Changing a nanobody's contacts with a DUF1642 protein

The starting design is a 125-residue nanobody with no reliably predicted position on its target, a bacterial DUF1642 domain-containing protein.

Target sequence, possibly one domain of the protein: VDAVSNGYKVKKEQLYKVVIDHKYLVQLFSGRTDARLVEYEELTNWHDSAYKLTESVIKSIDERYWPFAVKVEG

Starting nanobody: QVQLVESGGGLVQAGGSLRLACIASGRTSSILAEAWFRQAPGKEREFVAAILWSGGSTYYGESVKGRFTISRDNAKNTVYLQMNRLKPEDTAVYFCAAITKDRIPSENDESYDFWGQGTQVTVSS

Co-folded model of the target and the binder:
């Protein structure tokens, strides 16, 4: 559900997957910088929001991950 | 669609131990993480501990770190909170909470979709 505030529409942020050497960056806990690179086959153990991340979240974990970000389609 | 029932609360003397259990039922395969919160009379609800069902990572509030341990028994769909070296300030109603939506856990109670009814823990001096 989209939110509208003060005469402008809050847009959904683009989500990204960070992929390094065939592994995926997973955020473990919101508000913390805990993260792990996991094999593709292990992603089913994680909910989507753990690895489909916004630019700001990726940079907060470590700015060096940003160049490896790939847009999530859809 | 997920029901959580806490148990194990009670009266204990300071320095003692209790083990709380949170038994999940319903669509338990959809649970991504489970946490404990507590609320003392007249105070805001406070994060205690969380455990990720995948990978088993654990997180603790600063006031309980080193004294409390959260763990999971997959066979029983049960998450435990082992509380050691209890203090009077640990007195509170303890709530189990679960997240089953497309979000990750946090210390913010608004992140959690399902809640138990709570179990009272009273620590006497």
């Amino acid at each position: 559900v989209d939110a509208v505030s003060n005469g402008y529409k809050v847009k959904k942020e683009q989500l990204y997957k960070v992929v390094i050497d065939h592994k995926y960056l997973v955020q473990l806990f919101s508000g913390r910088t805990d993260a792990r690179l996991v094999e593709y086959e292990e992603l089913t153990n994680w909910h989507d929001s753990a690895y489909k991340l916004t630019e700001s979240v990726i940079k907060s974990i470590d700015e060096r991950y940003w160049p490896f970000a790939v847009k999530v389609e859809g | 669609q997920v029901q959580l029932v806490e148990s194990g609360g009670g009266l204990v003397q300071a320095g003692g131990s209790l083990r709380l259990a949170c038994i999940a039922s319903g669509r338990t395969s959809s649970i991504l993480a489970e946490a404990w919160f507590r609320q003392a009379p007249g105070k805001e609800r406070e994060f205690v501990a969380a455990i990720l069902w995948s990978g088993g990572s654990t997180y603790y509030g600063e006031s309980v770190k080193g004294r409390f341990t959260i763990s999971r028994d997959n066979a029983k769909n049960t998450v435990y909170l082992q509380m050691n070296r209890l203090k009077p300030e640990d007195t509170a109603v303890y709530f189990c909470a679960a997240i089953t939506k497309d979000r990750i856990p946090s210390e913010n109670d608004e992140s959690y979709d399902f809640w138990g009814q709570g179990t009272q823990v009273t620590v006497s001096s």

All structures and effects on binding are computed by a model, not measured. Residues are numbered sequentially along each chain, not by an antibody scheme. Each trial starts from the incumbent, the best design so far, and is compared with it.

Trial 1. What does Y59L do in the binder's CDR2 loop, where Tyr59 has no dependable contacts?

Prediction: It scores below the starting design and is dropped. Neither version can be placed reliably, so contacts cannot explain the result.

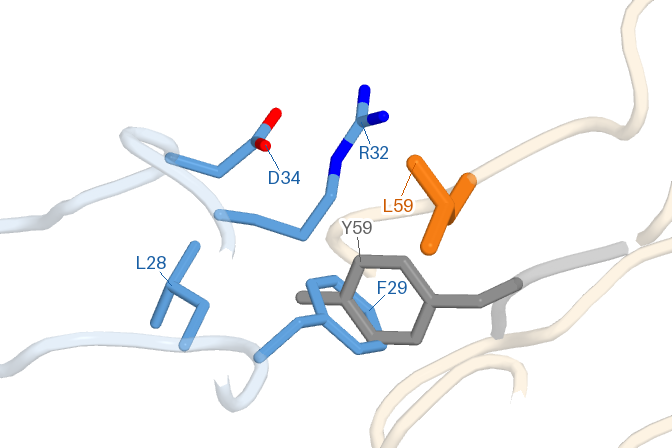
Y59L near target Leu28, Phe29, Arg32 and Asp34, with the old side chain gray, the new one orange and target residues blue. Each close-up shows one of several predicted models, with close polar atoms joined by dashes; the discussion ignores those that don't recur across predictions.

Trial 2. How does I104F fare in CDR3, where Ile104 likewise has no settled partners?

Prediction: It is predicted to improve binding and is kept. A defined pose appears, with Phe104 against target Gln27, Phe29, Ser30, Ser49 and Ala50. The broad aromatic ring probably anchors the loop.

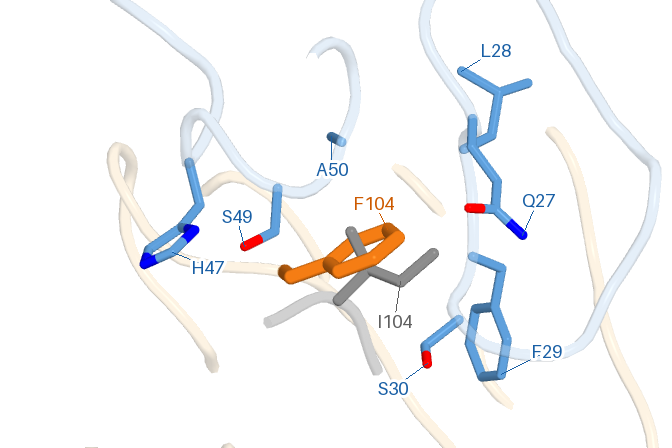
I104F among target residues including Gln27, Phe29, Ser30, Ser49 and Ala50.

Trial 3. Binder Gly55 in CDR2 only grazes target Arg36. What follows from G55L?

Prediction: The design is superior by the score and becomes the incumbent. Leu55 meets target Leu28 and Trp46, plausibly burying nonpolar surface that glycine cannot reach. Binder Tyr59 also gains a hydrogen bond to target Asp34.

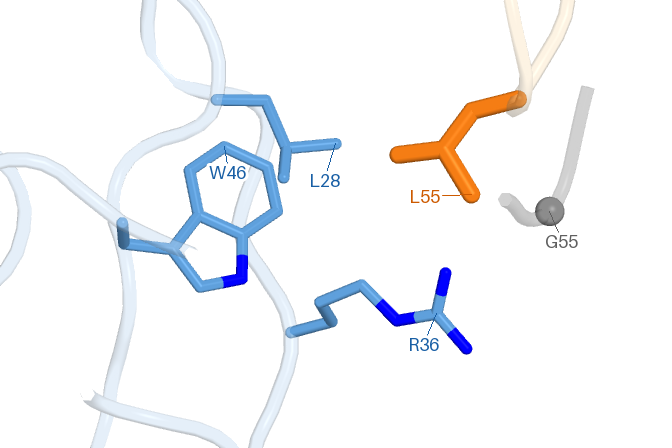
G55L with target Leu28, Arg36 and Trp46.

Trial 4. Binder Leu55 touches target Leu28 and Trp46, while Tyr59 contacts target Phe29, Arg32 and Asp34. What about L55H/Y59I?

Prediction: The pair scores far below the incumbent and is discarded. His55 retains only target Trp46. Ile59 adds target Leu28 but lacks the hydrogen bond, and binder Lys65 approaches the similarly positive target Arg32. Lost packing or repulsion may contribute, but neither change is isolated.

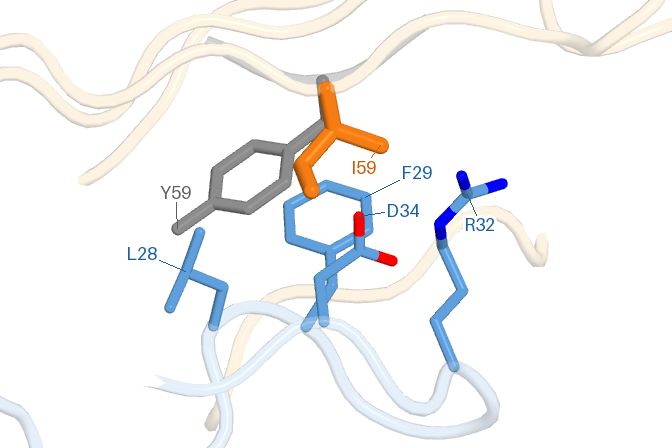
Y59I with target Leu28, Phe29, Arg32 and Asp34, the old binder overlaid on the new pose.

Trial 5. Binder Tyr59 hydrogen-bonds to target Asp34, and Glu107 in CDR3 touches target Phe29 and pairs with Arg32. How does Y59L/E107D compare?

Prediction: This is a better predicted binder, and both changes stay. Leu59 rests on target Phe29 and Arg32, and Asp107 keeps the salt bridge. Binder Leu52 gains target Phe29 and Trp46, and binder Asp102 forms a backbone hydrogen bond with target Asn45, while binder Phe47 and Leu55 lose earlier packing. Since Y59L scores lower in trial 1, its effect may depend on context.

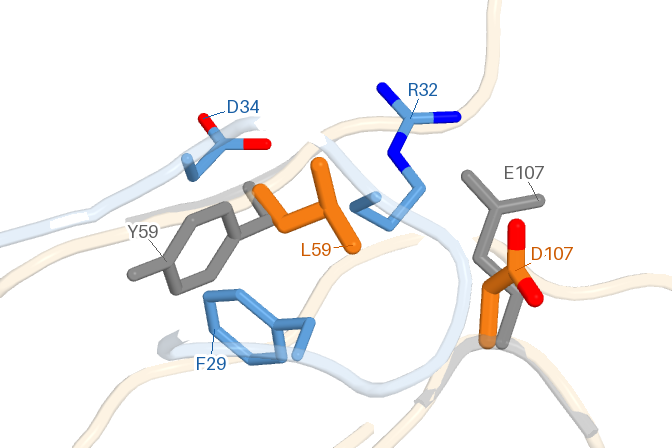
Y59L/E107D with target Phe29, Arg32 and Asp34, the old binder overlaid on the new pose.

Trial 6. What happens with S57D, given that CDR2's Ser57 just brushes target Leu28, Phe29 and Arg36?

Prediction: The design is expected to be a stronger binder and takes over. Asp57 lies against target Leu28 and forms a salt bridge with Arg36, the likely source of the gain.

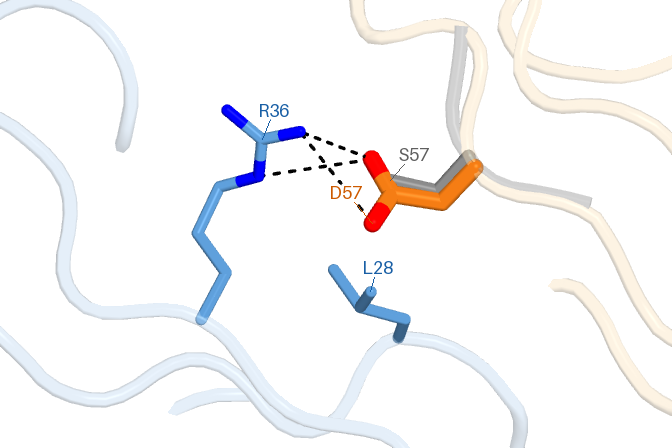
S57D with target Leu28 and Arg36.

Trial 7. CDR3's Lys101 leans on target Asn45. What does K101H bring?

Prediction: It is predicted to impair binding greatly, so lysine stays. His101 still touches target Asn45, leaving the drop unexplained by contacts.

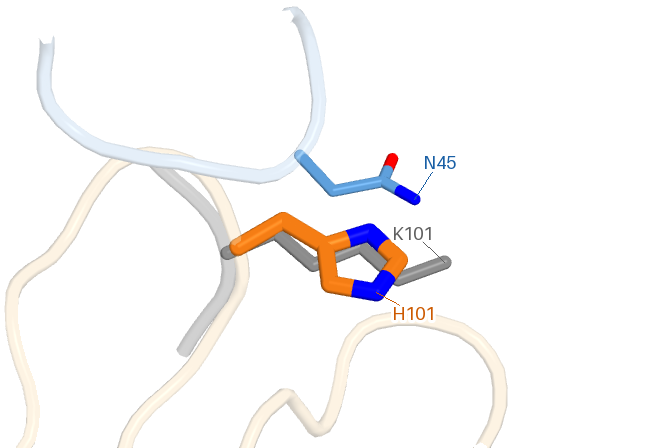
K101H beside target Asn45.

Trial 8. Binder Arg103 shares a backbone hydrogen bond with target His47, Phe104 sits by target Gln27, Phe29 and their neighbors, and Asp107 pairs with target Arg32. What of R103N/F104W/D107L?

Prediction: It scores above the incumbent, and all three changes carry forward. Asn103 preserves the backbone bond, and Leu107 trades the salt bridge for packing. Trp104 adds contact with target Trp46 and a hydrogen bond to the backbone of target Gln27. Its larger ring and NH donor may help, though the credit cannot be divided.

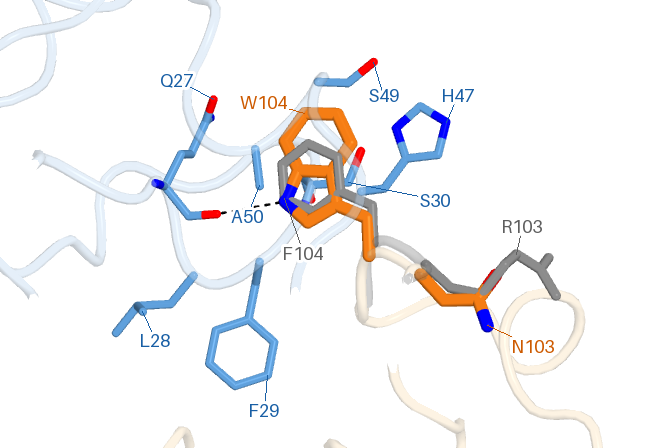
F104W and R103N with target residues including Gln27, Phe29, Ser30 and His47.

Trial 9. Binder Asn103 bonds to target His47, main chain to main chain. How does N103W perform?

Prediction: It is far inferior by the score and is set aside. Trp103 loses the bond and hardly reaches target His47. Arginine and asparagine both permit this bond, so the bulky ring may displace the loop.

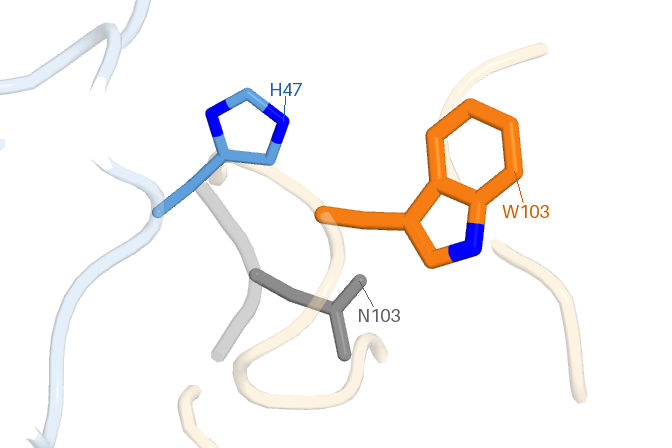
N103W beside target His47.

Trial 10. Binder Leu55 now contacts target Arg36, Val38 and Glu42, its backbone hydrogen-bonded to Arg36, the salt-bridge partner of binder Asp57. What does L55D/D57Y do?

Prediction: It gives a much poorer predicted binder and is dropped. Asp55 takes over the salt bridge but loses the backbone bond and target Val38 and Glu42. Tyr57 spreads over target Leu28, Phe29, Asp34 and Arg36, hydrogen-bonding to Asp34, while binder Trp104 loses target Trp46. Apparently the relocated charge cannot replace the earlier arrangement.

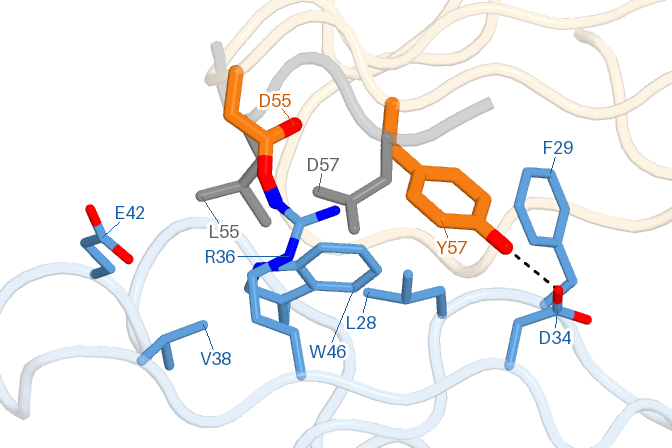
L55D/D57Y with target residues including Asp34, Arg36, Val38 and Glu42.

Trial 11. Binder Asp57 touches target Leu28 and pairs with Arg36. What if D57S restores serine?

Prediction: The design scores far below the incumbent, which stands. It no longer has a dependable pose, suggesting that the salt bridge helps position CDR2.

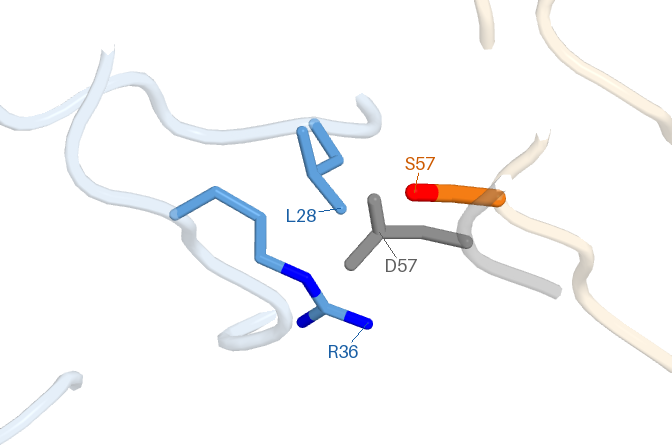
D57S with target Leu28 and Arg36.

Trial 12. Binder Leu55 meets target Arg36, Val38 and Glu42, Leu59 meets target Phe29 and Arg32, and Lys101 meets target Asn45. How does L55G/L59Y/K101R fare?

Prediction: It is expected to be a much weaker binder and is not kept. Its placement is uncertain, so contacts cannot show which change matters.

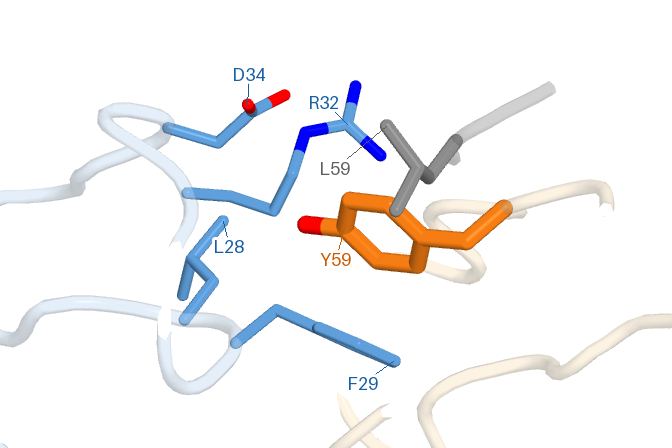
L59Y with target Leu28, Phe29, Arg32 and Asp34.

Trial 13. Starting from those same residues and contacts, what about L55G/L59Y/K101L?

Prediction: It is far inferior by the score, and the incumbent remains. Gly55 only skims target Arg36, Leu101 has no stable partner, and Tyr59 adds target Asp34. Binder Ala50 and Leu52 leave target Phe29, and binder Leu32 moves from target Trp46 to Asn45. Together the changes seem to shift the binder on the aromatic patch.

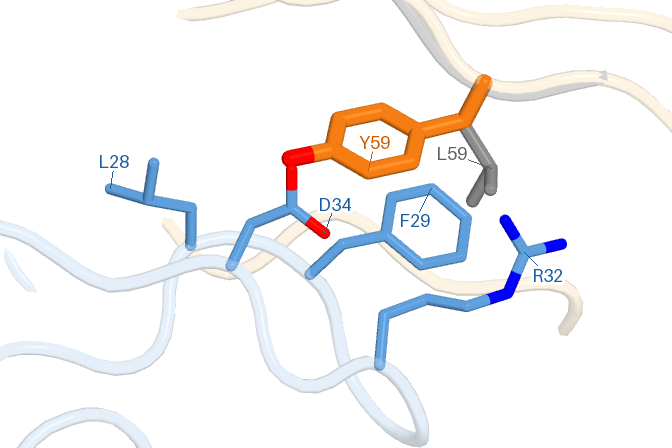
L59Y with target Leu28, Phe29, Arg32 and Asp34, the old binder overlaid on the new pose.

Trial 14. Binder Leu59 lies against target Phe29 and Arg32. What is the effect of L59R?

Prediction: It is predicted to impair binding severely and is discarded. No reliable pose emerges. A positive charge beside target Arg32 is a plausible cause.

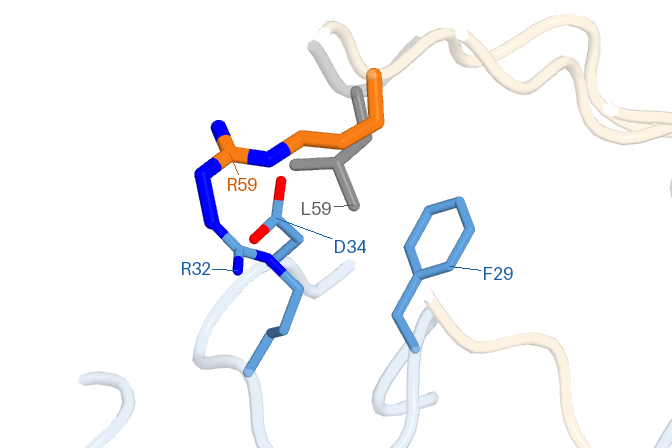
L59R with target Phe29, Arg32 and Asp34.

Trial 15. Binder Leu52 and Trp104 both touch target Phe29 and Trp46, among others, and Leu55 sits by target Arg36. What comes of L52F/L55G/W104F?

Prediction: This is a far poorer predicted binder and is set aside. It cannot be placed with confidence. Disturbed packing is possible, but no single change can be blamed.

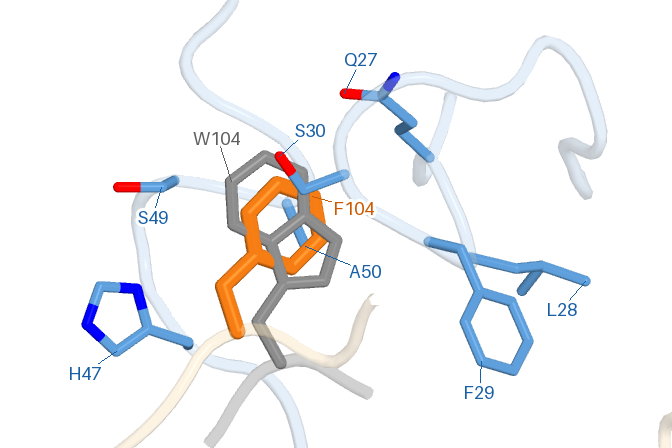
W104F among target residues including Gln27, Phe29, Ser30, Ser49 and Ala50.

Trial 16. What does L59Y do alone, replacing the leucine against target Phe29 and Arg32?

Prediction: It scores far below the incumbent, so leucine stays. The pose becomes uncertain. Tyrosine is accommodated in earlier designs but may be too large for the present arrangement. It could also contribute to the losses in trials 12 and 13.

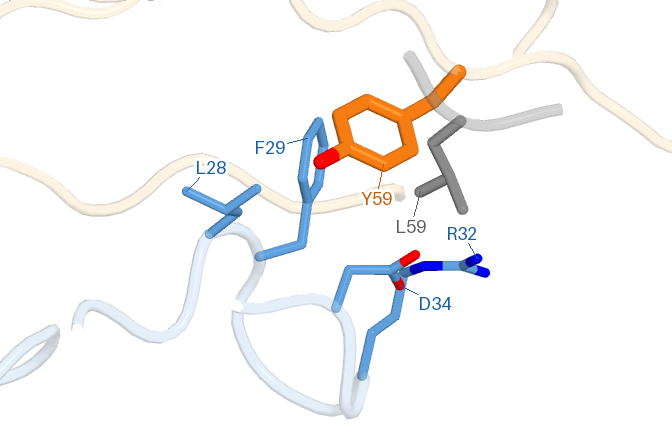
L59Y near target Leu28, Phe29, Arg32 and Asp34.

Trial 17. How does L59I compare at that same contact with target Phe29 and Arg32?

Prediction: It scores about level with the incumbent, which is retained. Ile59 touches the same partners, suggesting that either medium-sized aliphatic side chain fits. This hints at His55 as the cause in trial 4, although the background differs.

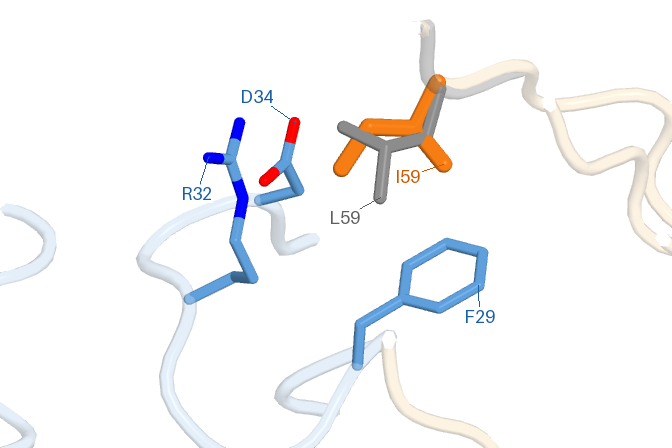
L59I with target Phe29, Arg32 and Asp34.

The best design overall comes from trial 8 and carries G55L/S57D/Y59L/R103N/I104W/E107L. It scores far above the start, and its interface is confidently predicted.

Final nanobody: QVQLVESGGGLVQAGGSLRLACIASGRTSSILAEAWFRQAPGKEREFVAAILWSLGDTLYGESVKGRFTISRDNAKNTVYLQMNRLKPEDTAVYFCAAITKDNWPSLNDESYDFWGQGTQVTVSS

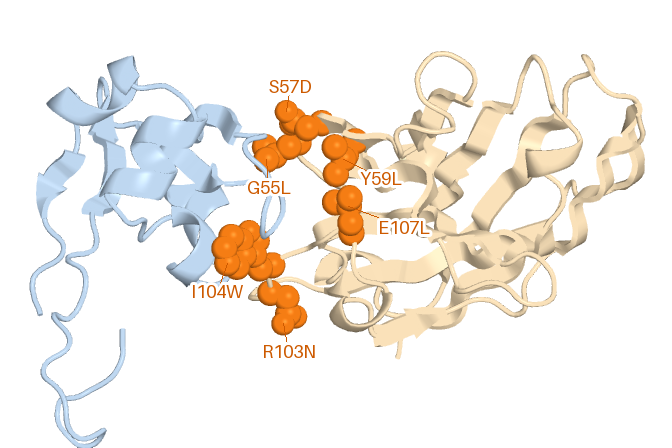
The final complex, with the target pale blue, the binder pale orange and side chains that differ from the start as orange spheres.

The predictions favor a binder that covers target Leu28, Phe29 and Trp46 with nonpolar side chains, here binder Leu32, Ala50, Leu52, Leu59, Trp104 and Pro105. Single changes support an aromatic residue at binder position 104, leucine over glycine at 55, aspartate at 57 facing target Arg36 and, in the final arrangement, leucine or isoleucine at 59. Backbone hydrogen bonds join binder residues 102, 103 and 105 to target Asn45, His47 and Ser30, so the shape of CDR3 appears worth preserving.

In that arrangement, the predictions disfavor serine at binder position 57, arginine or tyrosine at 59, histidine in place of Lys101, and tryptophan at 103. Histidine and aspartate at 55 are also suspect, though each is tried only alongside another change.